# Side chains at the interface of a minibinder for a Deinococcus DUF4258 protein

The target was a DUF4258 domain-containing protein from Deinococcus, possibly just one domain of it. The site spanned helical surface, an aromatic loop and a neighboring strand.

Target sequence: MNAAFDFTTEAVLDWEIEQIHRALDQGQLLFSRHALNELFNDALTEDEALDAISFYDHVSKDFPNNEQGRAAGINFEQTVERGTLRVKVGWRGNYLVITSMIL

Starting minibinder, 93 residues: SIVEYMREAAKEAEEKAKREGIEKAVNYLMKIALAAKGELNDEAAEIVADLLLKFYRSLPPDDPAAQAALRGIRRIMSISSPEVKEKYERLLQ

Structure prediction before any mutation:
């Protein structure tokens, strides 16, 4: 199974979003330990992170960058009352994982 | 009132669906509903869920917009009374 994002384009493709939404719908979207710590520190719930992925305003793609320590992922942004919530999803092995969030 | 507020949001979502597509209309409607969640009574929740159900039924089930609408209905159910939740569980069968 080829579980990767397309790095030939900066655009977030429909199939990239759909694989993440399918995992979300099936309850198979995991949170990393780092993302759970960020939820706690920002007083966010897991549901608020999932809502940003579900009903996003904007998506963008992070290309991997080893020199900057940036992992590949898809960012889902939703403007909420507290500001803009940005939730990143990436592959970790065979699992789609919420790896970080910034409010 | 919260009911009148959600009726106006639903009206705007229907207009948005025509001009920008159903998926964007779903995301707009859900953003408003979730912002009001603590104030969302059964009648207001049903206004939102009814429009999402209309969108869902208007599309092939594998359409991303249909899946967005279904996701929205389930989310409304999760923050609503047991009575509302049971209603839409049956309507989705």
């Amino acid at each position: 199974m080829n579980a990767a994002f397309d790095f030939t384009t900066e655009a977030v493709l429909d199939w990239e979003i759909e694989q993440i939404h399918r995992a979300l719908d099936q309850g198979q979207l995991l949170f990393s330990r780092h993302a759970l710590n960020e939820l706690f520190n920002d007083a966010l719930t897991e549901d608020e992170a999932l809502d940003a992925i579900s009903f996003y305003d904007h998506v963008s793609k992070d290309f991997p960058n080893n020199e900057q320590g940036r992992a590949a992922g898809i960012n889902f942004e939703q403007t909420v009352e507290r500001g803009t919530l940005r939730v990143k999803v990436g592959w970790r092995g065979n699992y789609l994982v919420i790896t970080s969030m910034i409010l | 009132s919260i009911v009148e507020y959600m009726r106006e949001a639903a009206k705007e979502a229907e207009e948005k669906a025509k001009r920008e597509g159903i998926e964007k209309a779903v995301n707009y409607l859900m953003k408003i509903a979730l912002a009001a969640k603590g104030e969302l009574n059964d009648e207001a929740a049903e206004i939102v869920a009814d429009l999402l159900l209309k969108f869902y039924r208007s599309l092939p089930p594998d359409d991303p917009a249909a899946q967005a609408a279904l996701r929205g209905i389930r989310r409304i159910m999760s923050i609503s009374s047991p009575e509302v939740k049971e209603k839409y569980e049956r309507l989705l069968q």

All structures and outcomes here were computed, with each substitution's effect inferred from a predicted complex rather than measured.

At the start, binder helix 2 set V26, N27, M30 and L34 against target F55. N27 also hydrogen-bonded to the backbone of target Y56, and K31 paired with target D57. On binder helix 4, R71 and R75 formed salt bridges with target D25 and D51, respectively. Each round was compared with the parent sequence, meaning the best design up to that point.

## Helix 2 and the supporting helices

For binding to the target, the first round's A35E/I47V was predicted to be strongly detrimental. Neither binder position, in helices 2 and 3, held a lasting contact before or after. Yet N27 lost its hydrogen bond to target Y56, and R71 and R75 came away from target S54 and F55, respectively. The pair may have shifted the binder's helices, though neither substitution was tested alone.

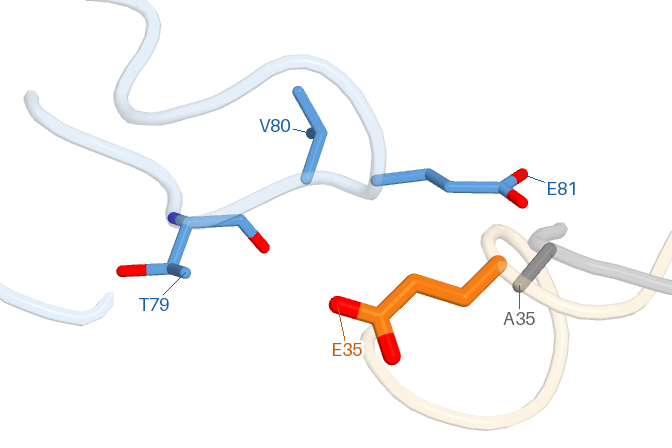
A35E near target T79, V80 and E81, with the old side chain in gray, the new one in orange and target residues in blue. Throughout, dashed lines are the polar contacts of just the one model drawn; only those that persist from model to model count as bonds in the text.

Applied to the parent sequence, N27K/M30L/K31R/M77L heavily disfavored binding in the model. K27 kept the backbone hydrogen bond, L30 still met target F55, and L77, like M77, stayed off the interface. R31 lay against target T79 instead of pairing with D57. Binder L34 lost target D51, while R71 gained a hydrogen bond to target H21. With so much preserved, the contacts did not explain the size of the drop.

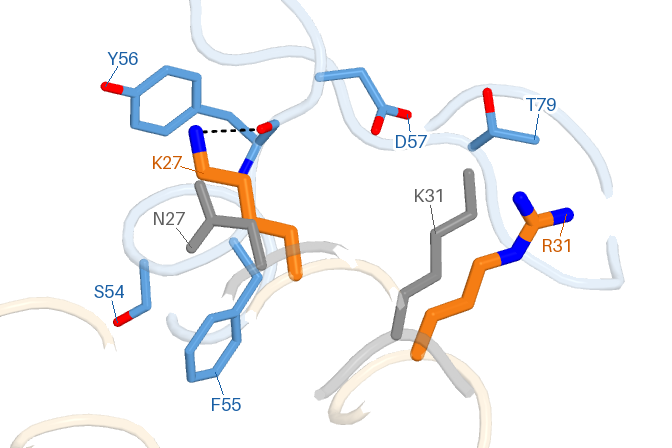
N27K and K31R beside target F55, Y56, D57 and T79.

Honestly, the Y5E mutant looked like an improvement in the prediction, and it became the parent sequence. Neither residue at this helix 1 position engaged the target. Glutamate near a helix's N-terminus often stabilizes it, but the contacts offered no explanation.

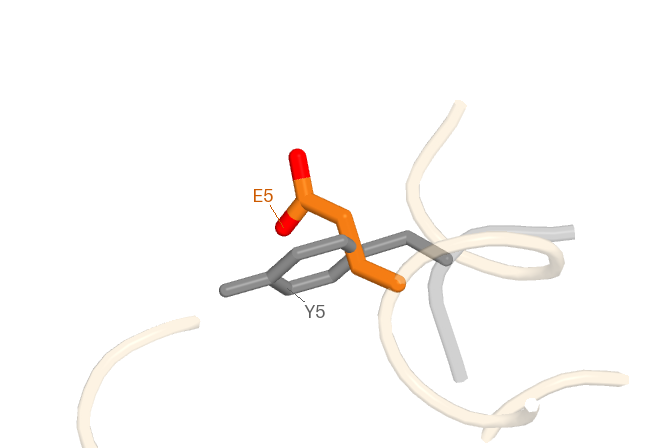
Y5E, with no target residue close enough to be drawn.

Variant N27G was predicted to be sharply affinity-lowering. Asparagine had rested on target F55 and hydrogen-bonded to the Y56 backbone, whereas glycine only grazed F55. Binder R75 also left F55, and binder K37 swapped its salt bridge from target E81 to E48. Removing the side chain probably cost an anchor, and glycine may have loosened helix 2 as well.

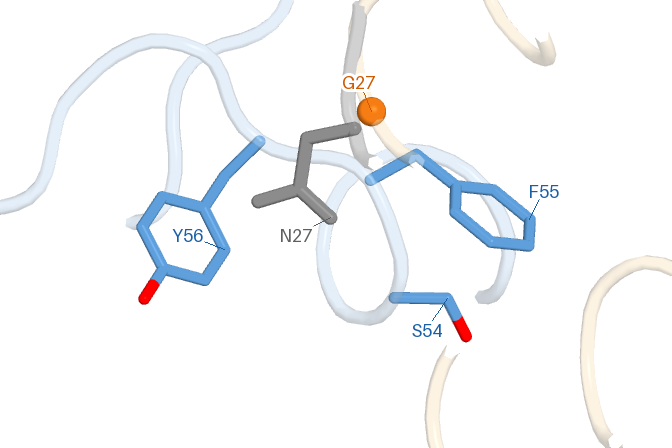
N27G beside target S54, F55 and Y56.

## The acidic patch and the edges of the site

For binding, R75Y was computed to be severely detrimental. This helix 4 arginine had paired with target D51 while lying against F55, and with tyrosine the model could not place the binder reliably. An aromatic ring might suit F55, but it cannot offer D51 a positive charge, which was the likely problem.

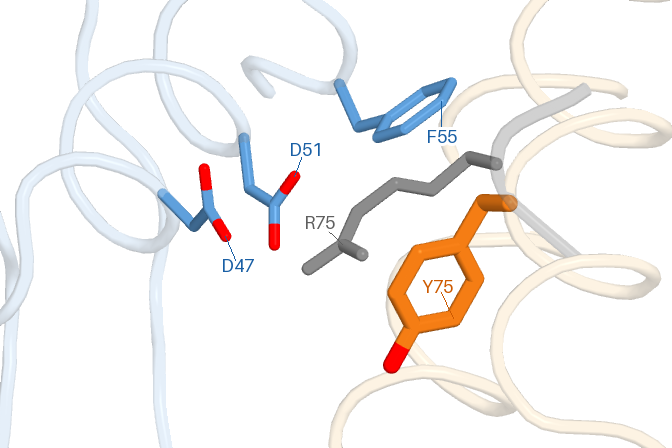
R75Y with target D47, D51 and F55.

On the same parent sequence, E23H came out binding-neutral in the model and was not kept. Both side chains merely brushed target Y56 from helix 2. The salt bridge from binder K37 to target E81 disappeared without evident cost, suggesting that it was dispensable.

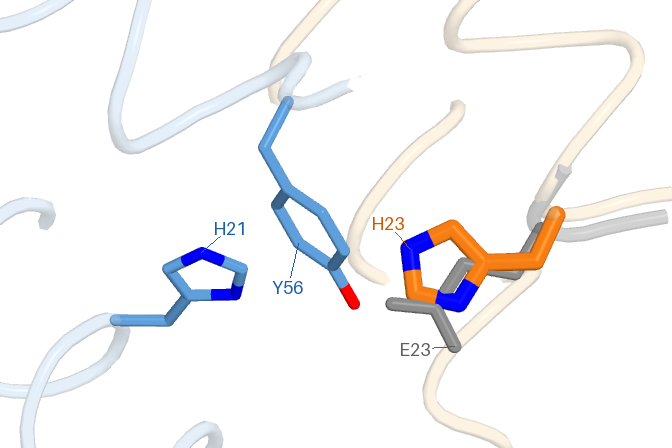
E23H near target H21 and Y56.

The L34I/K37D mutant looked like a big step backward in predicted binding. I34 preserved leucine's contacts with target D51 and F55, while D37, in the loop after helix 2, gave up the bridge to target E81. Since that bridge had just seemed expendable, repulsion between D37 and E81 or a poorer fit of the β-branched isoleucine was more plausible. The round could not separate them.

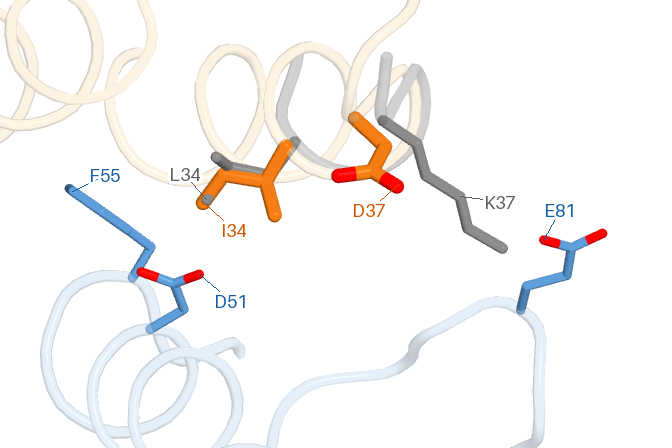
L34I and K37D with target D51, F55 and E81.

Variant E23Q/I32K/D62E/K85R was modelled as affinity-enhancing and became the parent sequence. Q23 hydrogen-bonded to target Y56, which glutamate had only skimmed, and binder P64 settled against target E18. Positions 32, 62 and 85 had no persistent contacts in either form. A neutral amide could suit this acidic target better than a carboxylate, but charge removal alone seemed insufficient given E23H, and the credit belonged to the whole set.

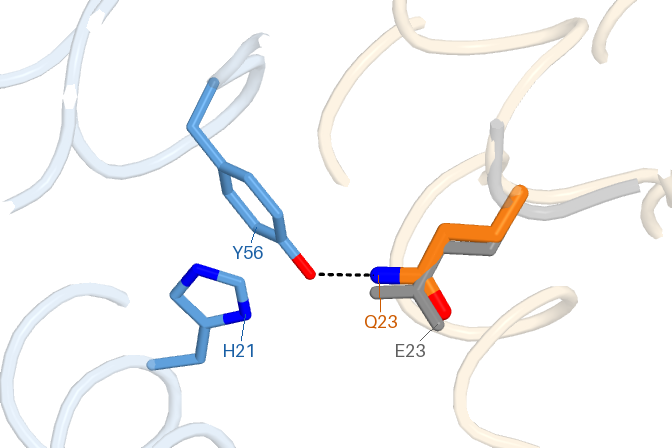
E23Q near target H21 and Y56.

For binding, G38D was predicted to be neutral, so G38 stayed. Neither residue engaged the target, and this binder loop apparently had room for a side chain and a negative charge.

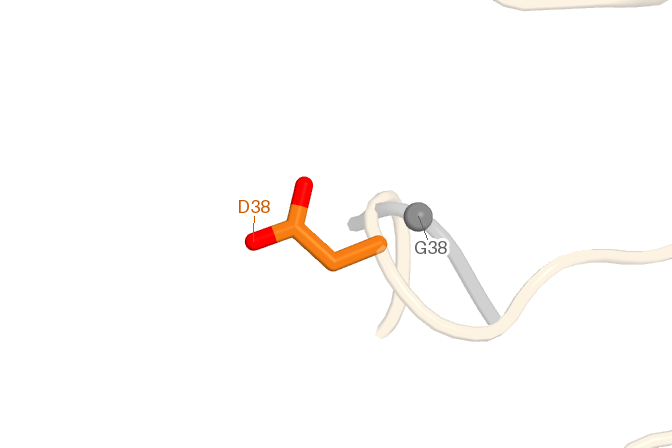
G38D, with no target residue within drawing range.

## Around F55 and the neighboring strand

Applied to the parent sequence, V26G/N27H/K31Q/L34I strongly disfavored predicted binding. No dependable complex emerged, so the new contacts could not be read. The substitutions altered much of the helix 2 surface facing target F55, including the hydrogen-bonding N27, and removed the charge that paired with target D57. Any of them could have contributed.

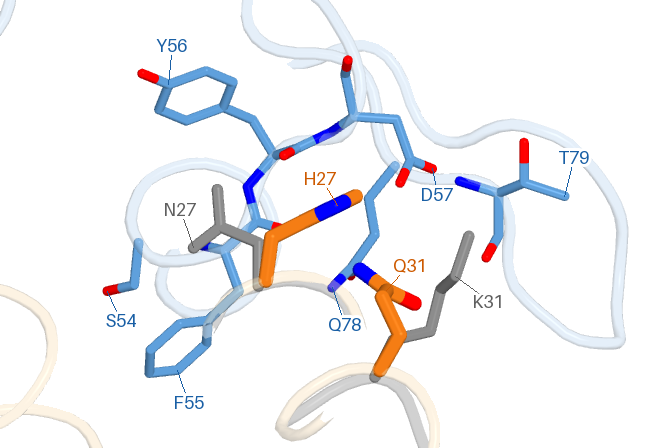
N27H and K31Q laid onto the earlier design's pose, near target F55, Y56, D57 and Q78.

The A68S mutant looked like a wash in the model and was set aside. From helix 4, both alanine and serine just reached target F55, so a small hydroxyl seemed to add nothing.

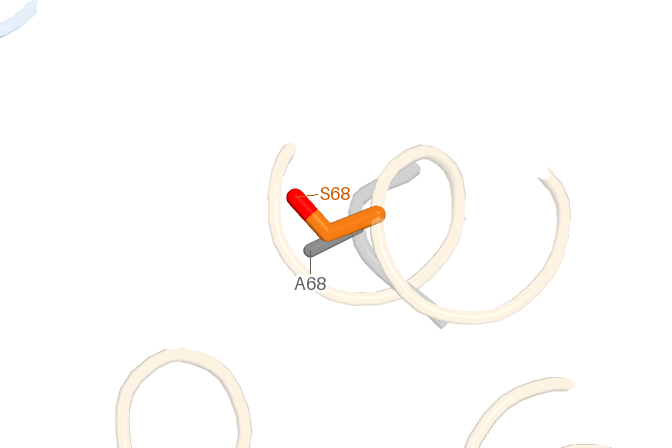
A68S, with no target residue near enough to be shown.

Variant K31T/A68G was computed to be affinity-enhancing and took over as the parent sequence. T31 traded lysine's salt bridge with target D57 for a hydrogen bond to Q78 on the strand. G68 remained at the fringe of target F55, and binder V26 lost its contact with that ring. Shorter side chains may have let the binder seat differently, although neither substitution was isolated. The D57 bridge, at least, appeared replaceable.

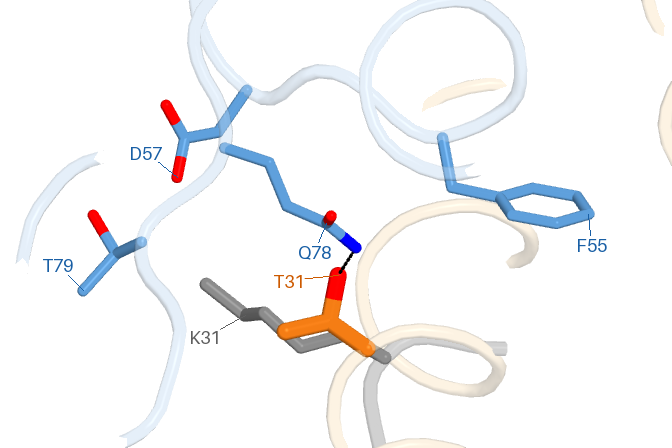
K31T among target F55, D57, Q78 and T79.

## The contact faces of helices 2 and 4

For binding, N27V/R71H was predicted to be highly detrimental. The binder's placement became uncertain. Valine has no side-chain group to bond with the target's Y56 backbone. Histidine, short and mostly uncharged, was a poor stand-in for an arginine that had lain along target H21 and S54 and paired with D25. Either loss might have been enough.

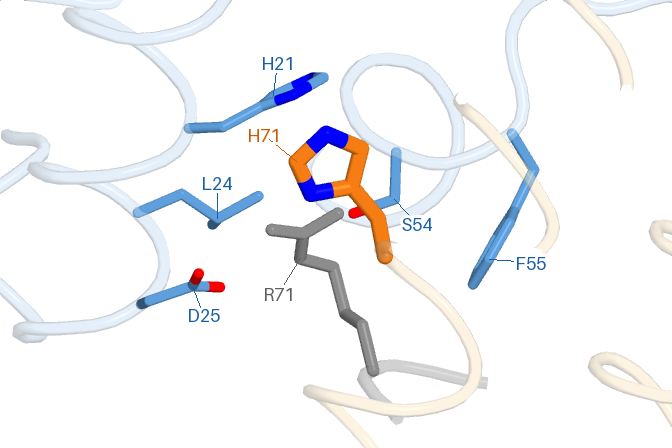
R71H with target H21, L24, D25, S54 and F55.

Introduced into the parent sequence, A35P/R71K greatly disfavored binding in the model. Again there was no trustworthy pose. Lysine retained the charge for target D25 but lacked arginine's flat guanidinium group. Proline, at a position that had made no lasting contact, could have distorted helix 2, so this round did not show that lysine alone was unsuitable.

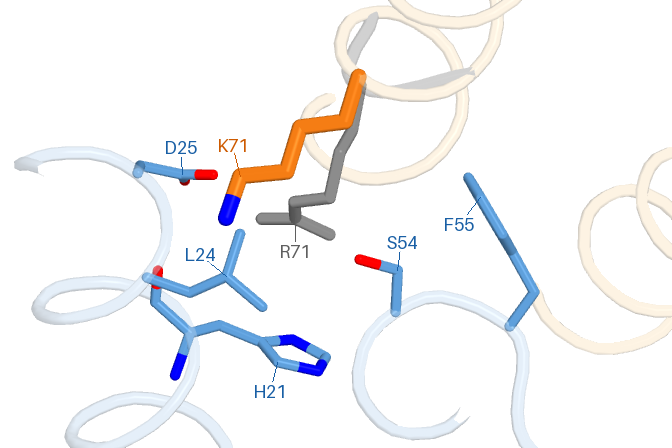
R71K laid onto the earlier design's pose, near target H21, D25 and S54.

Honestly, the N27V/M30N/T31Y/P64I mutant looked like a major step backward in the prediction. The model found no convincing way to dock it. The substitutions removed the side chains that bonded to target Y56 and Q78, put a polar residue where methionine had covered F55, and replaced the proline resting on E18. Their individual costs remained unknown.

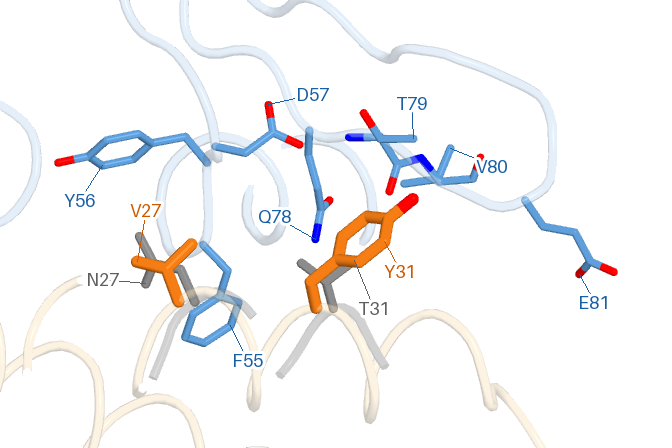
N27V and T31Y laid onto the earlier design's pose, near target F55, Y56, Q78 and T79.

Variant T31K/G68T was modelled as steeply affinity-lowering. K31 gave up target Q78, restored the D57 salt bridge and touched T79. T68 pressed against target F55, while binder R71 lost S54 and R75 lost F55. Because lysine at 31 had served in earlier parent sequences, I suspected that the branched threonine crowded helix 4 out of position, though losing T31 may also have mattered.

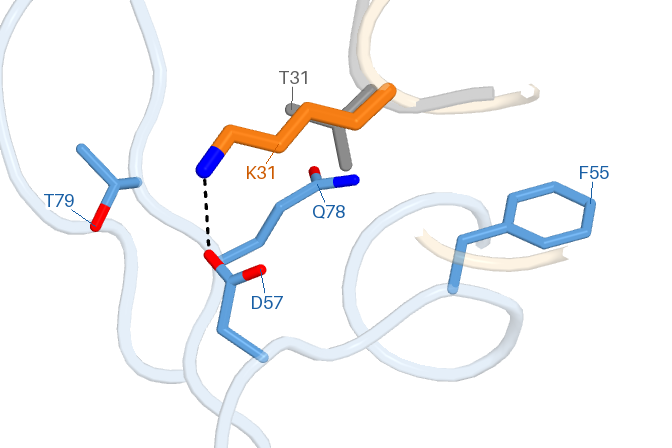
T31K among target F55, D57, Q78 and T79.

## The interface as a whole

The best design was the one produced by the K31T/A68G round, carrying Y5E/E23Q/K31T/I32K/D62E/A68G/K85R overall. Its interface was modelled with confidence, and its predicted binding was far better than that of the starting design.

Final sequence: SIVEEMREAAKEAEEKAKREGIQKAVNYLMTKALAAKGELNDEAAEIVADLLLKFYRSLPPEDPAAQGALRGIRRIMSISSPEVREKYERLLQ

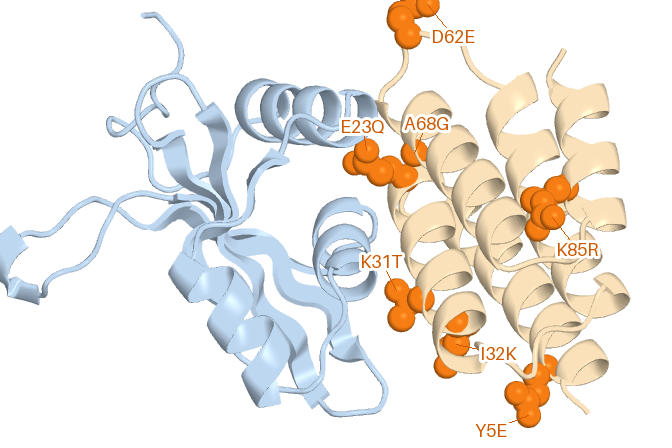
The whole final complex, with the target in pale blue, the binder in pale orange and side chains that differ from the start as orange spheres.

The predictions favored surrounding target F55 with binder N27, M30, L34 and R75. That meant hydrophobic side chains at 30 and 34, and a polar one at 27 able to reach the target's Y56 backbone. They also favored long, positive side chains on helix 4, with R71 serving target D25 and R75 serving D51. Single substitutions supported N27 and R75 most directly, while the case for the others rested on combinations.

At the edges, the favored design had a short hydrogen-bonding residue at binder 31 for target Q78, proline at 64 against target E18, and a very small residue at 68. Glutamine at 23 came with an improved set, although its bond to Y56 was not among the final contacts.

The predictions argued against glycine at binder 27 and tyrosine at 75. More tentatively, they disfavored replacing R71, adding a branched side chain at 34 or 68, and putting proline at 35 or an acid at 35 or 37.